# Nanobody mutations against a Mycobacteriaceae stress-response A/B barrel domain-containing protein

Target sequence: MPFTHIVMFKWKDESFAGQPVADALQAVVATVDGVQSYVCGPDINFSPGSVDFAVVGTFDDRDSFVAYRDHPEHQRIINEMIVPNLDTRTVAQLES

Starting nanobody, numbered sequentially along the chain: EVQLVESGGGLVQAGGSLRLSCVASGIIFDDNYHAWYRQPPGNERDWVATITPTVPLEADSVKGRFTVSRDNAKNTLYLQMNSLEPEDTATYYCWDLDHVIWGQGTLVTVSS

Computed backbone of the complex, before any changes:
């Protein structure tokens, strides 16, 4: 059953550049099996009140998502790039 | 209410060892992601180590010297720090990713 993971960030400092985070995440995704689609990056601020960064990834199943989640390079991105700059994190997860 | 409380900081001589503790309330440390960060004086907060459901991860600067562990019976995360260097001087913070919450910090001072 395809598993869709959605996460949104707001940064402590709105001037923080999210593109290096997006580039690093895409590099990890390129090495992980079971990814059907993966879009991430800085929010374009089209609508008022939007977030600063978003990730939408769809995986073959829960196990494919867990392999991505627990991947050491993914965890390093979270620990070194995201958490130090993070104000809020909002998560939604769906199955289809 | 989720709270994280660090303890075990203090003054230690270079080459020495220290064990930090982080006691959680309002959550169970079981299969969650928890981390240690540190903020050296006048610097940004840096990642130190993360415990995961699979294998612990450590920053390159502390690899081989620091070990993160968890005691589920005491709902406590630990950081064992060995071979301490003056550059390890910092306030150490406990972090929980799922709740996006920090502890208050515990100061470690490593003297030469």
């Amino acid at each position: 059953m395809p598993f869709t993971h959605i996460v949104m960030f707001k940064w402590k400092d709105e001037s923080f550049a999210g593109q290096p985070v997006a580039d690093a995440l895409q590099a990890v995704v390129a090495t992980v099996d079971g990814v059907q689609s993966y879009v991430c990056g800085p929010d374009i601020n089209f609508s008022p009140g939007s977030v600063d960064f978003a990730v939408v990834g769809t995986f073959d199943d829960r196990d494919s998502f867990v392999a991505y989640r627990d991947h050491p390079e993914h965890q390093r991105i979270i620990n070194e790039m995201i958490v130090p700059n993070l104000d809020t994190r909002t998560v939604a997860q769906l199955e289809s | 209410e989720v709270q994280l409380v660090e303890s075990g900081g203090g003054l230690v001589q270079a080459g020495g060892s220290l064990r930090l503790s982080c006691v959680a309330s309002g959550i169970i440390f079981d299969d969650n992601y928890h981390a240690w960060y540190r903020q050296p004086p006048g610097n940004e907060r840096d990642w130190v180590a993360t415990i995961t459901p699979t294998v612990p991860l450590e920053a390159d600067s502390v690899k081989g010297r620091f070990t993160v562990s968890r005691d589920n019976a005491k709902n406590t995360l630990y950081l064992q720090m060995n071979s301490l260097e003056p550059e390890d001087t910092a306030t150490y913070y406990c972090w929980d990713l799922d709740h996006v919450i920090w502890g208050q910090g515990t100061l470690v001072t490593v003297s030469s």

All structures and binding outcomes here are computed predictions, with no affinity measurements behind them.

## 1. T54K and V100T

In the nanobody, CDR2's Thr54 grazes target Asp70, and CDR3's Val100 packs against target Arg89. What do T54K and V100T do?

Prediction: The pair is harmless, and the starting design remains the current lead. Lys54 still only grazes Asp70, while Thr100, shaped much like valine, keeps the Arg89 contact.

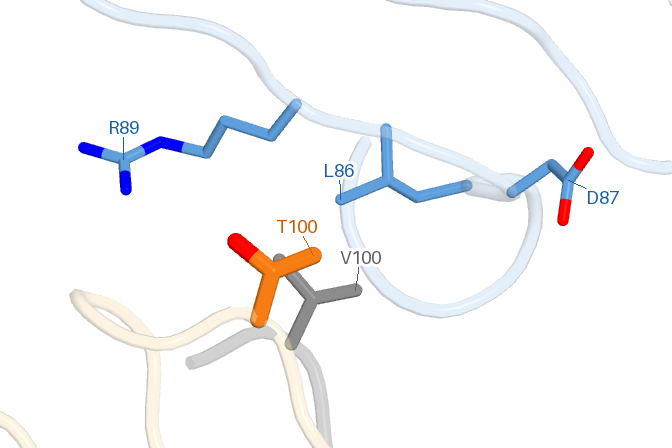
V100T near target Leu86, Asp87 and Arg89, with the old side chain gray, the new one orange and target residues blue. Dashes in these pictures mark polar contacts in a single prediction; only those that persist from model to model count as bonds in the text.

## 2. Y33W

CDR1's Tyr33 hydrogen-bonds to Arg69 and Asp70 in a target helix and packs against Arg69 and Gln75. How does Y33W fare?

Prediction: It ranks lower than the current lead. Trp33 retains only the Gln75 packing, perhaps because its bulky ring fits this polar patch poorly.

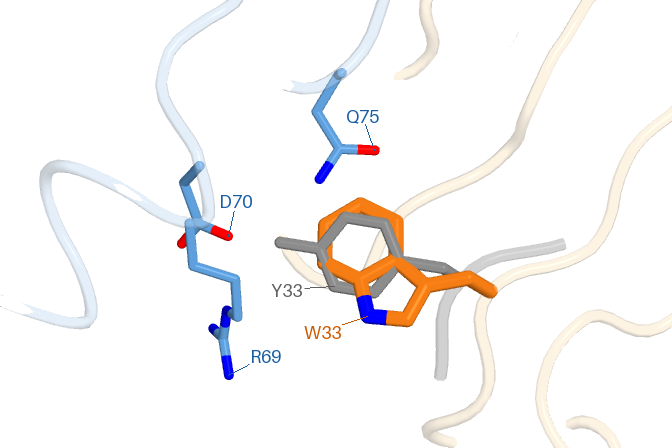
Y33W with target Arg69, Asp70 and Gln75.

## 3. W95S and L97Q

In CDR3, Trp95 rests on target Val83 and Leu86, and Leu97 on target Ile78 and Arg89. What follows from W95S with L97Q?

Prediction: Binding is expected to weaken sharply, and no reliable complex emerges. Polar replacements probably leave this hydrophobic patch poorly covered, though neither mutation is tested alone.

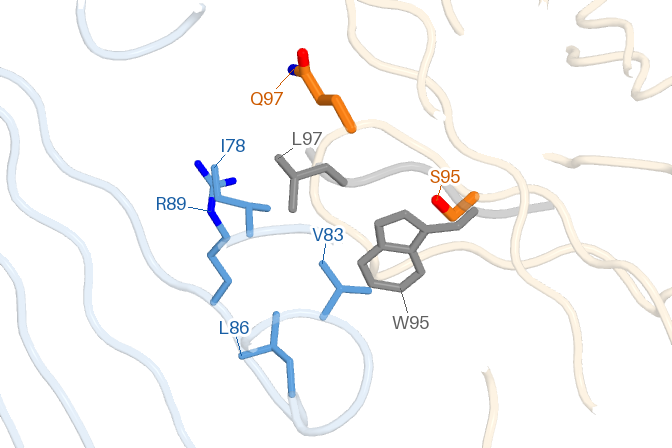
W95S and L97Q with target Ile78, Val83, Leu86 and Arg89.

## 4. Y33E and E58D

Tyr33 engages target Arg69, Asp70 and Gln75, while CDR2's Glu58 brushes target Arg76. How do Y33E and E58D compare with the current lead?

Prediction: The design ranks about level and is set aside. Glu33 packs on Arg69 and hydrogen-bonds to Gln75, and binder Thr54 gains a hydrogen bond to Asp70. Repulsion between Glu33 and Asp70 may offset these gains. Asp58 makes no lasting contact.

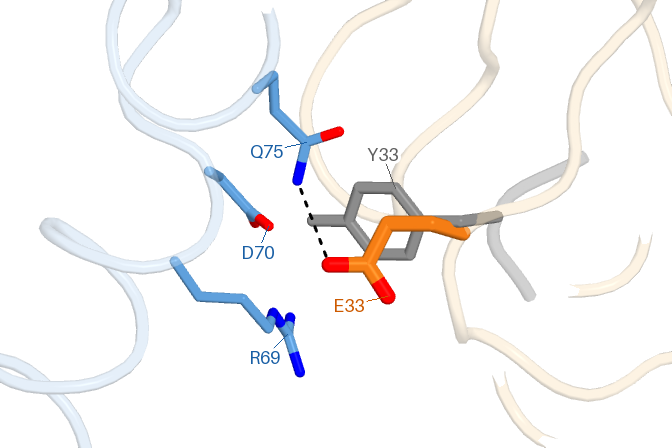
Y33E with target Arg69, Asp70 and Gln75.

## 5. Y33K, T50L, L57V and L97I

In CDR2, Thr50 hydrogen-bonds to target Asn79, and Leu57 lies against target Pro72 and Gln75. What if Y33K, T50L, L57V and L97I alter these along with Tyr33, by target Arg69, and Leu97, on target Ile78?

Prediction: The combination is very harmful, leaving the binder's placement uncertain. Leu50 lacks a hydroxyl for Asn79, and Lys33 might repel Arg69, but the effects cannot be separated.

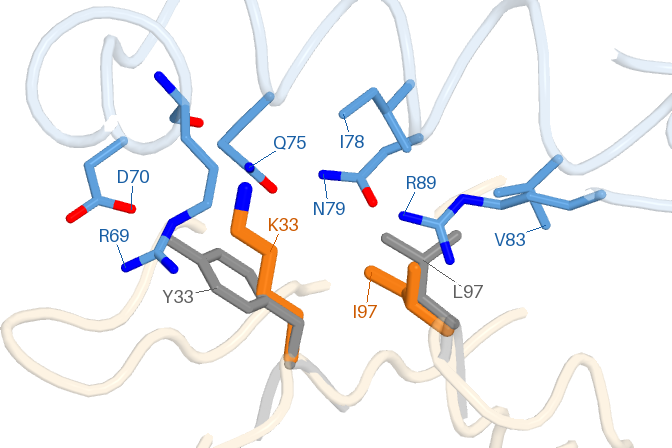
Y33K and L97I laid onto the earlier design's pose, near target Arg69, Gln75, Ile78 and Arg89.

## 6. D98Y

CDR3's Asp98 forms a salt bridge with Arg89 on a target strand. What is the effect of D98Y?

Prediction: The ranking hardly moves, and the current lead stays. Tyr98 only skims Arg69 and Arg89, and binder Leu97 loses target Ile78. The salt bridge appears dispensable, perhaps because exposed charges pair about as well with water.

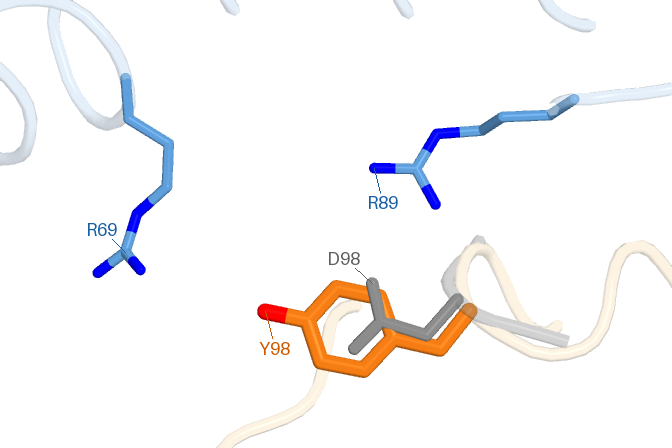
D98Y with target Arg69 and Arg89.

## 7. Y33W and L57E

Tyr33 hydrogen-bonds to target Arg69 and Asp70, and Leu57 covers target Pro72 and Gln75. What happens with Y33W plus L57E?

Prediction: Together they are expected to weaken binding. Trp33 packs on Gln75 and Ile78 without tyrosine's hydrogen bonds, and Glu57 makes only glancing contact. Since Y33W alone also ranks lower, the cost of L57E is unclear.

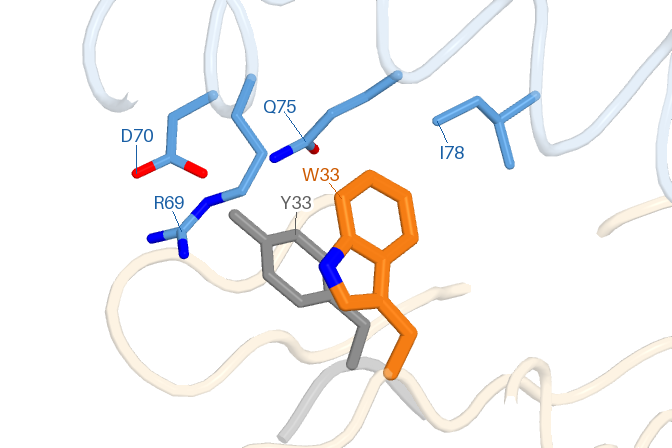
Y33W with target Arg69, Asp70, Gln75 and Ile78.

## 8. P56T

CDR2's Pro56 has no consistent contact with the target. Does P56T matter?

Prediction: It is helpful, and this design becomes the current lead. Thr56 also stays clear of the target, but binder Thr54 now hydrogen-bonds to Asp70. Tyr33 gives up its Asp70 bond and Arg69 packing for contacts with Ile78 and Asn79, and Leu97 loses Ile78. Removing proline's backbone constraint may let the loop settle differently.

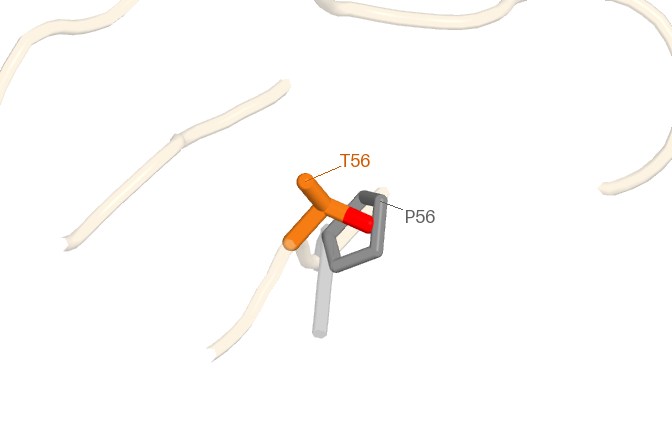
P56T, with no target residue close enough to draw.

## 9. T50I, T54V, L97P and D98N

Binder Thr50 and Thr54 hydrogen-bond to target Asn79 and Asp70, respectively. Leu97 packs on target Arg89, and Asp98 pairs with its charge. How do T50I, T54V, L97P and D98N fare?

Prediction: The design ranks far lower, with no dependable binding arrangement. Both hydroxyls disappear and proline may distort CDR3, but no single cause is isolated.

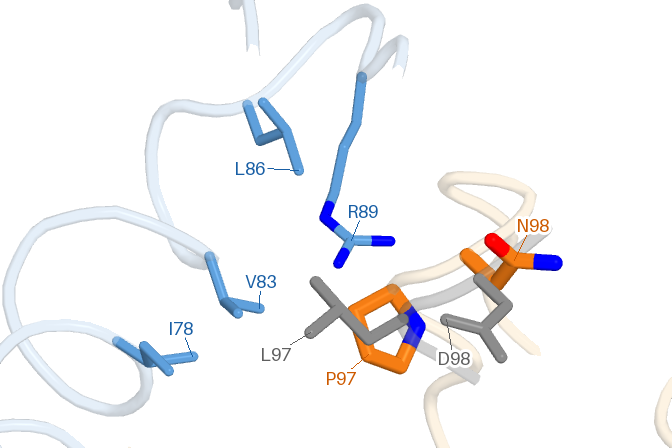
L97P and D98N laid onto the earlier design's pose, near target Ile78, Val83, Leu86 and Arg89.

## 10. L57R and D98N

Leu57 packs on target Gln75, and Asp98 makes its salt bridge to target Arg89. What do L57R and D98N bring?

Prediction: A large loss of binding is expected. Arg57 packs on Pro72 and Gln75, and Asn98 hydrogen-bonds to Arg89, so the contacts do not explain the drop. Added positive charge near the target's arginines is one possibility.

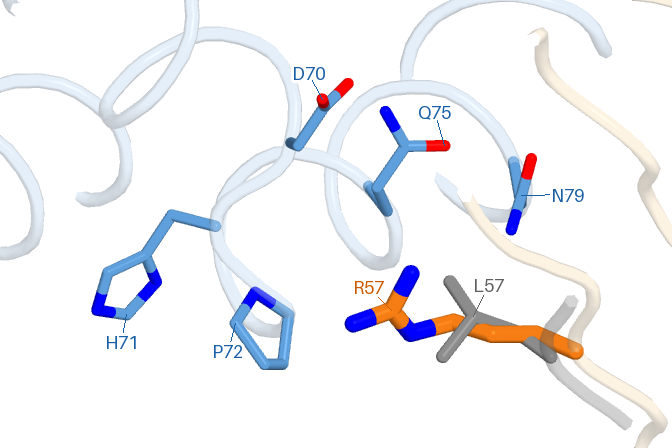
L57R with target Asp70, His71, Pro72, Gln75 and Asn79.

## 11. Y33E, T52Q, W95L and L97Y

Tyr33 contacts target Gln75, Ile78 and Asn79, and CDR2's Thr52 grazes target Asp70 and Gln75. Trp95 covers target Val83 and Leu86, while Leu97 meets target Arg89. Where do Y33E, T52Q, W95L and L97Y place the design?

Prediction: It ranks lower than the current lead. Gln52 packs on Gln75, and Tyr97 spreads across Ile78, Val83, Leu86 and Arg89, hydrogen-bonding to the last. However, Glu33 scarcely reaches the target and Leu95 misses Leu86, losses that may outweigh the gains.

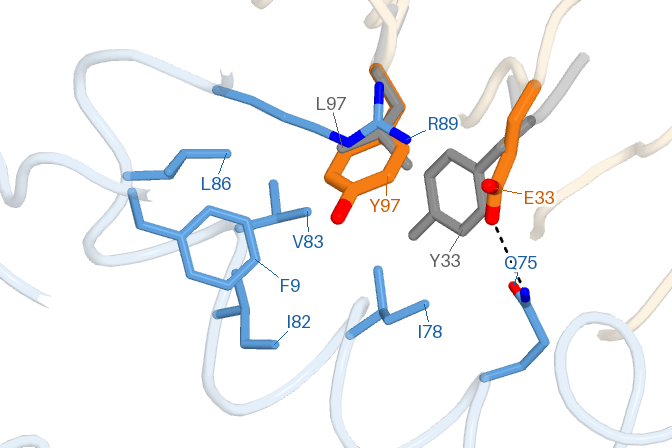
L97Y and Y33E with target residues including Gln75, Ile78, Val83, Leu86 and Arg89.

## 12. Y33F, T52I, D98M and V100G

Tyr33 hydrogen-bonds to target Asn79, and Thr52 brushes target Asp70 and Gln75. Asp98 and Val100 meet target Arg89, with Val100 also on target Leu86. What comes of Y33F, T52I, D98M and V100G?

Prediction: The set is strongly harmful, and the complex cannot be placed with confidence. Losing polar groups and valine's packing together could be responsible.

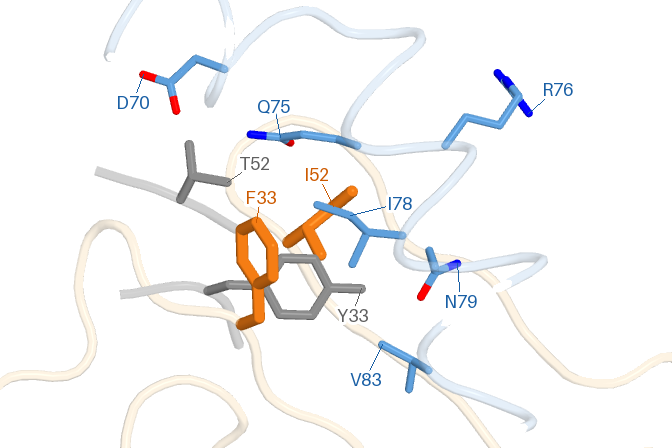
Y33F and T52I with target residues including Asp70, Gln75, Ile78 and Asn79.

## 13. Y33Q and T54S

Tyr33 packs on target Gln75, Ile78 and Asn79, hydrogen-bonding to the last, and Thr54 bonds to target Asp70. How do Y33Q and T54S fare?

Prediction: The pair is expected to strengthen binding greatly and becomes the current lead. Gln33 packs on Gln75, and Ser54 both bonds to and packs on Asp70. Binder Thr52 now packs on Asp70 and Gln75, and Leu97 regains Ile78. Smaller, uncharged side chains may allow a closer fit, though the credit cannot be divided.

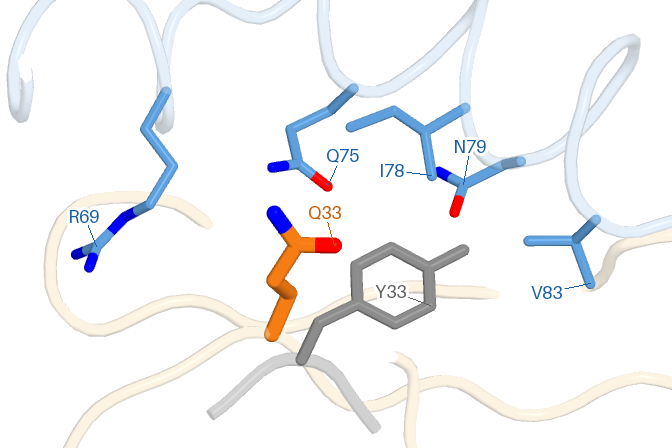
Y33Q with target Arg69, Gln75, Ile78, Asn79 and Val83.

## 14. H34L

CDR1's His34 makes no stable target contact. What does H34L do?

Prediction: It is harmless but is not adopted here. Leu34 likewise stays off the target. Binder Gln33 gains packing on Arg69 and Leu97's backbone bonds to Arg89, while Val100 loses Leu86, shifts that may cancel out.

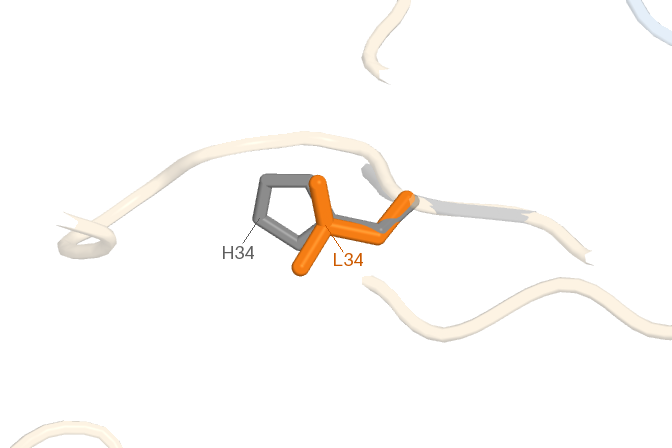
H34L, with no target residue near enough to show.

## 15. L57V

Leu57 sits against target Pro72 and Gln75. What is the effect of L57V alone?

Prediction: The mutation is harmful. Val57 keeps Gln75 but loses Pro72, and binder Thr52 comes away from Gln75. Valine is probably too short to span this stretch of helix.

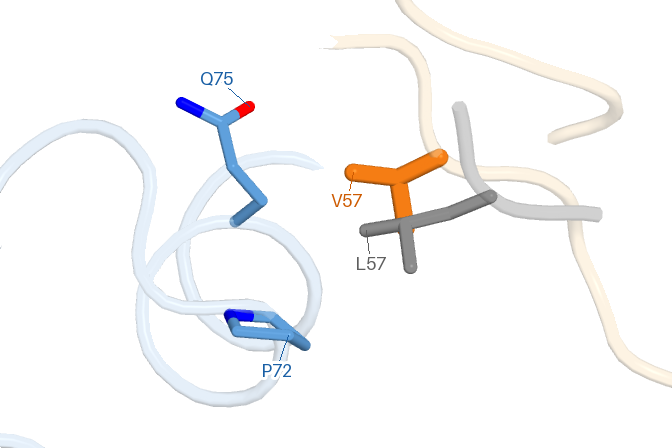
L57V with target Pro72 and Gln75.

## 16. D30E, H34L, D98E and H99E

Asp98 forms a salt bridge with target Arg89, while CDR1's Asp30 and His34 and CDR3's His99 lack steady target contacts. What results from D30E, H34L, D98E and H99E?

Prediction: The design ranks higher and becomes the current lead. Glu98 only brushes Arg89, and the other new residues stay clear of the target. Binder Gln33 and Pro53 gain packing on Arg69, while Thr52 loses Gln75. H34L alone is neutral, so extra negative charge near the target's arginines may contribute, though no variant isolates it.

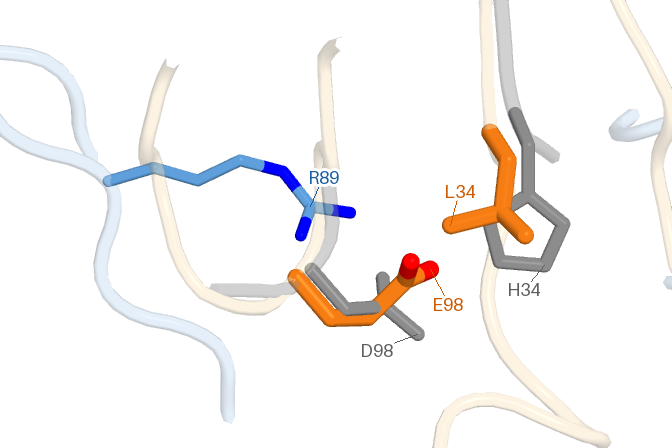
D98E and H34L with target Arg89.

## What the target wants

Design 16 is the best overall, carrying D30E, Y33Q, H34L, T54S, P56T, D98E and H99E. It ranks far above the start, with a confidently predicted interface.

Final sequence: EVQLVESGGGLVQAGGSLRLSCVASGIIFEDNQLAWYRQPPGNERDWVATITPSVTLEADSVKGRFTVSRDNAKNTLYLQMNSLEPEDTATYYCWDLEEVIWGQGTLVTVSS

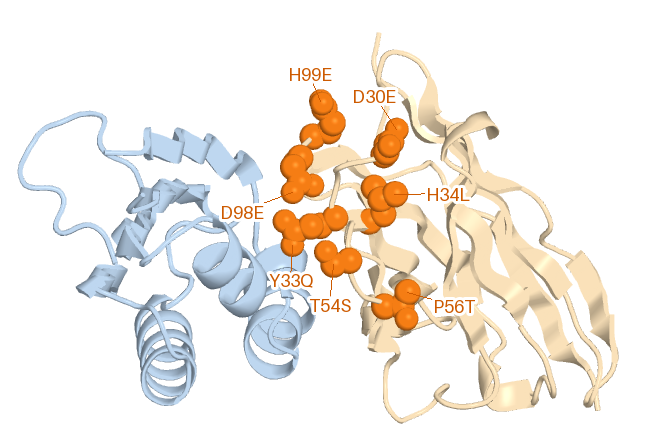
The final complex, with the target pale blue, the binder pale orange and side chains that differ from the start as orange spheres.

Around target Arg69, Asp70 and Gln75, the predictions favor modestly sized, uncharged polar side chains. Binder Gln33 hydrogen-bonds to Gln75, while Thr52 and Ser54 bond to Asp70, with Pro53 and Val55 packing alongside. Threonine is preferred to proline at binder position 56, and leucine at 57 spans target Pro72 and Gln75.

Target Asn79 takes hydrogen bonds from binder Thr50 and framework Tyr37, with framework Trp47 packed against it. Target Ile78, Val83 and Leu86 are covered by hydrophobic binder residues Trp95, Leu97, Val100 and Trp102. The framework residues are never varied, so their importance is inferred from contacts alone. A salt bridge to target Arg89 appears optional.

The predictions argue against tryptophan at binder position 33 and valine at 57. Less certainly, since the evidence comes from combined mutations, they disfavor charge at 57, losing the hydroxyl at 50, and stripping hydrophobic bulk from 95 and 97.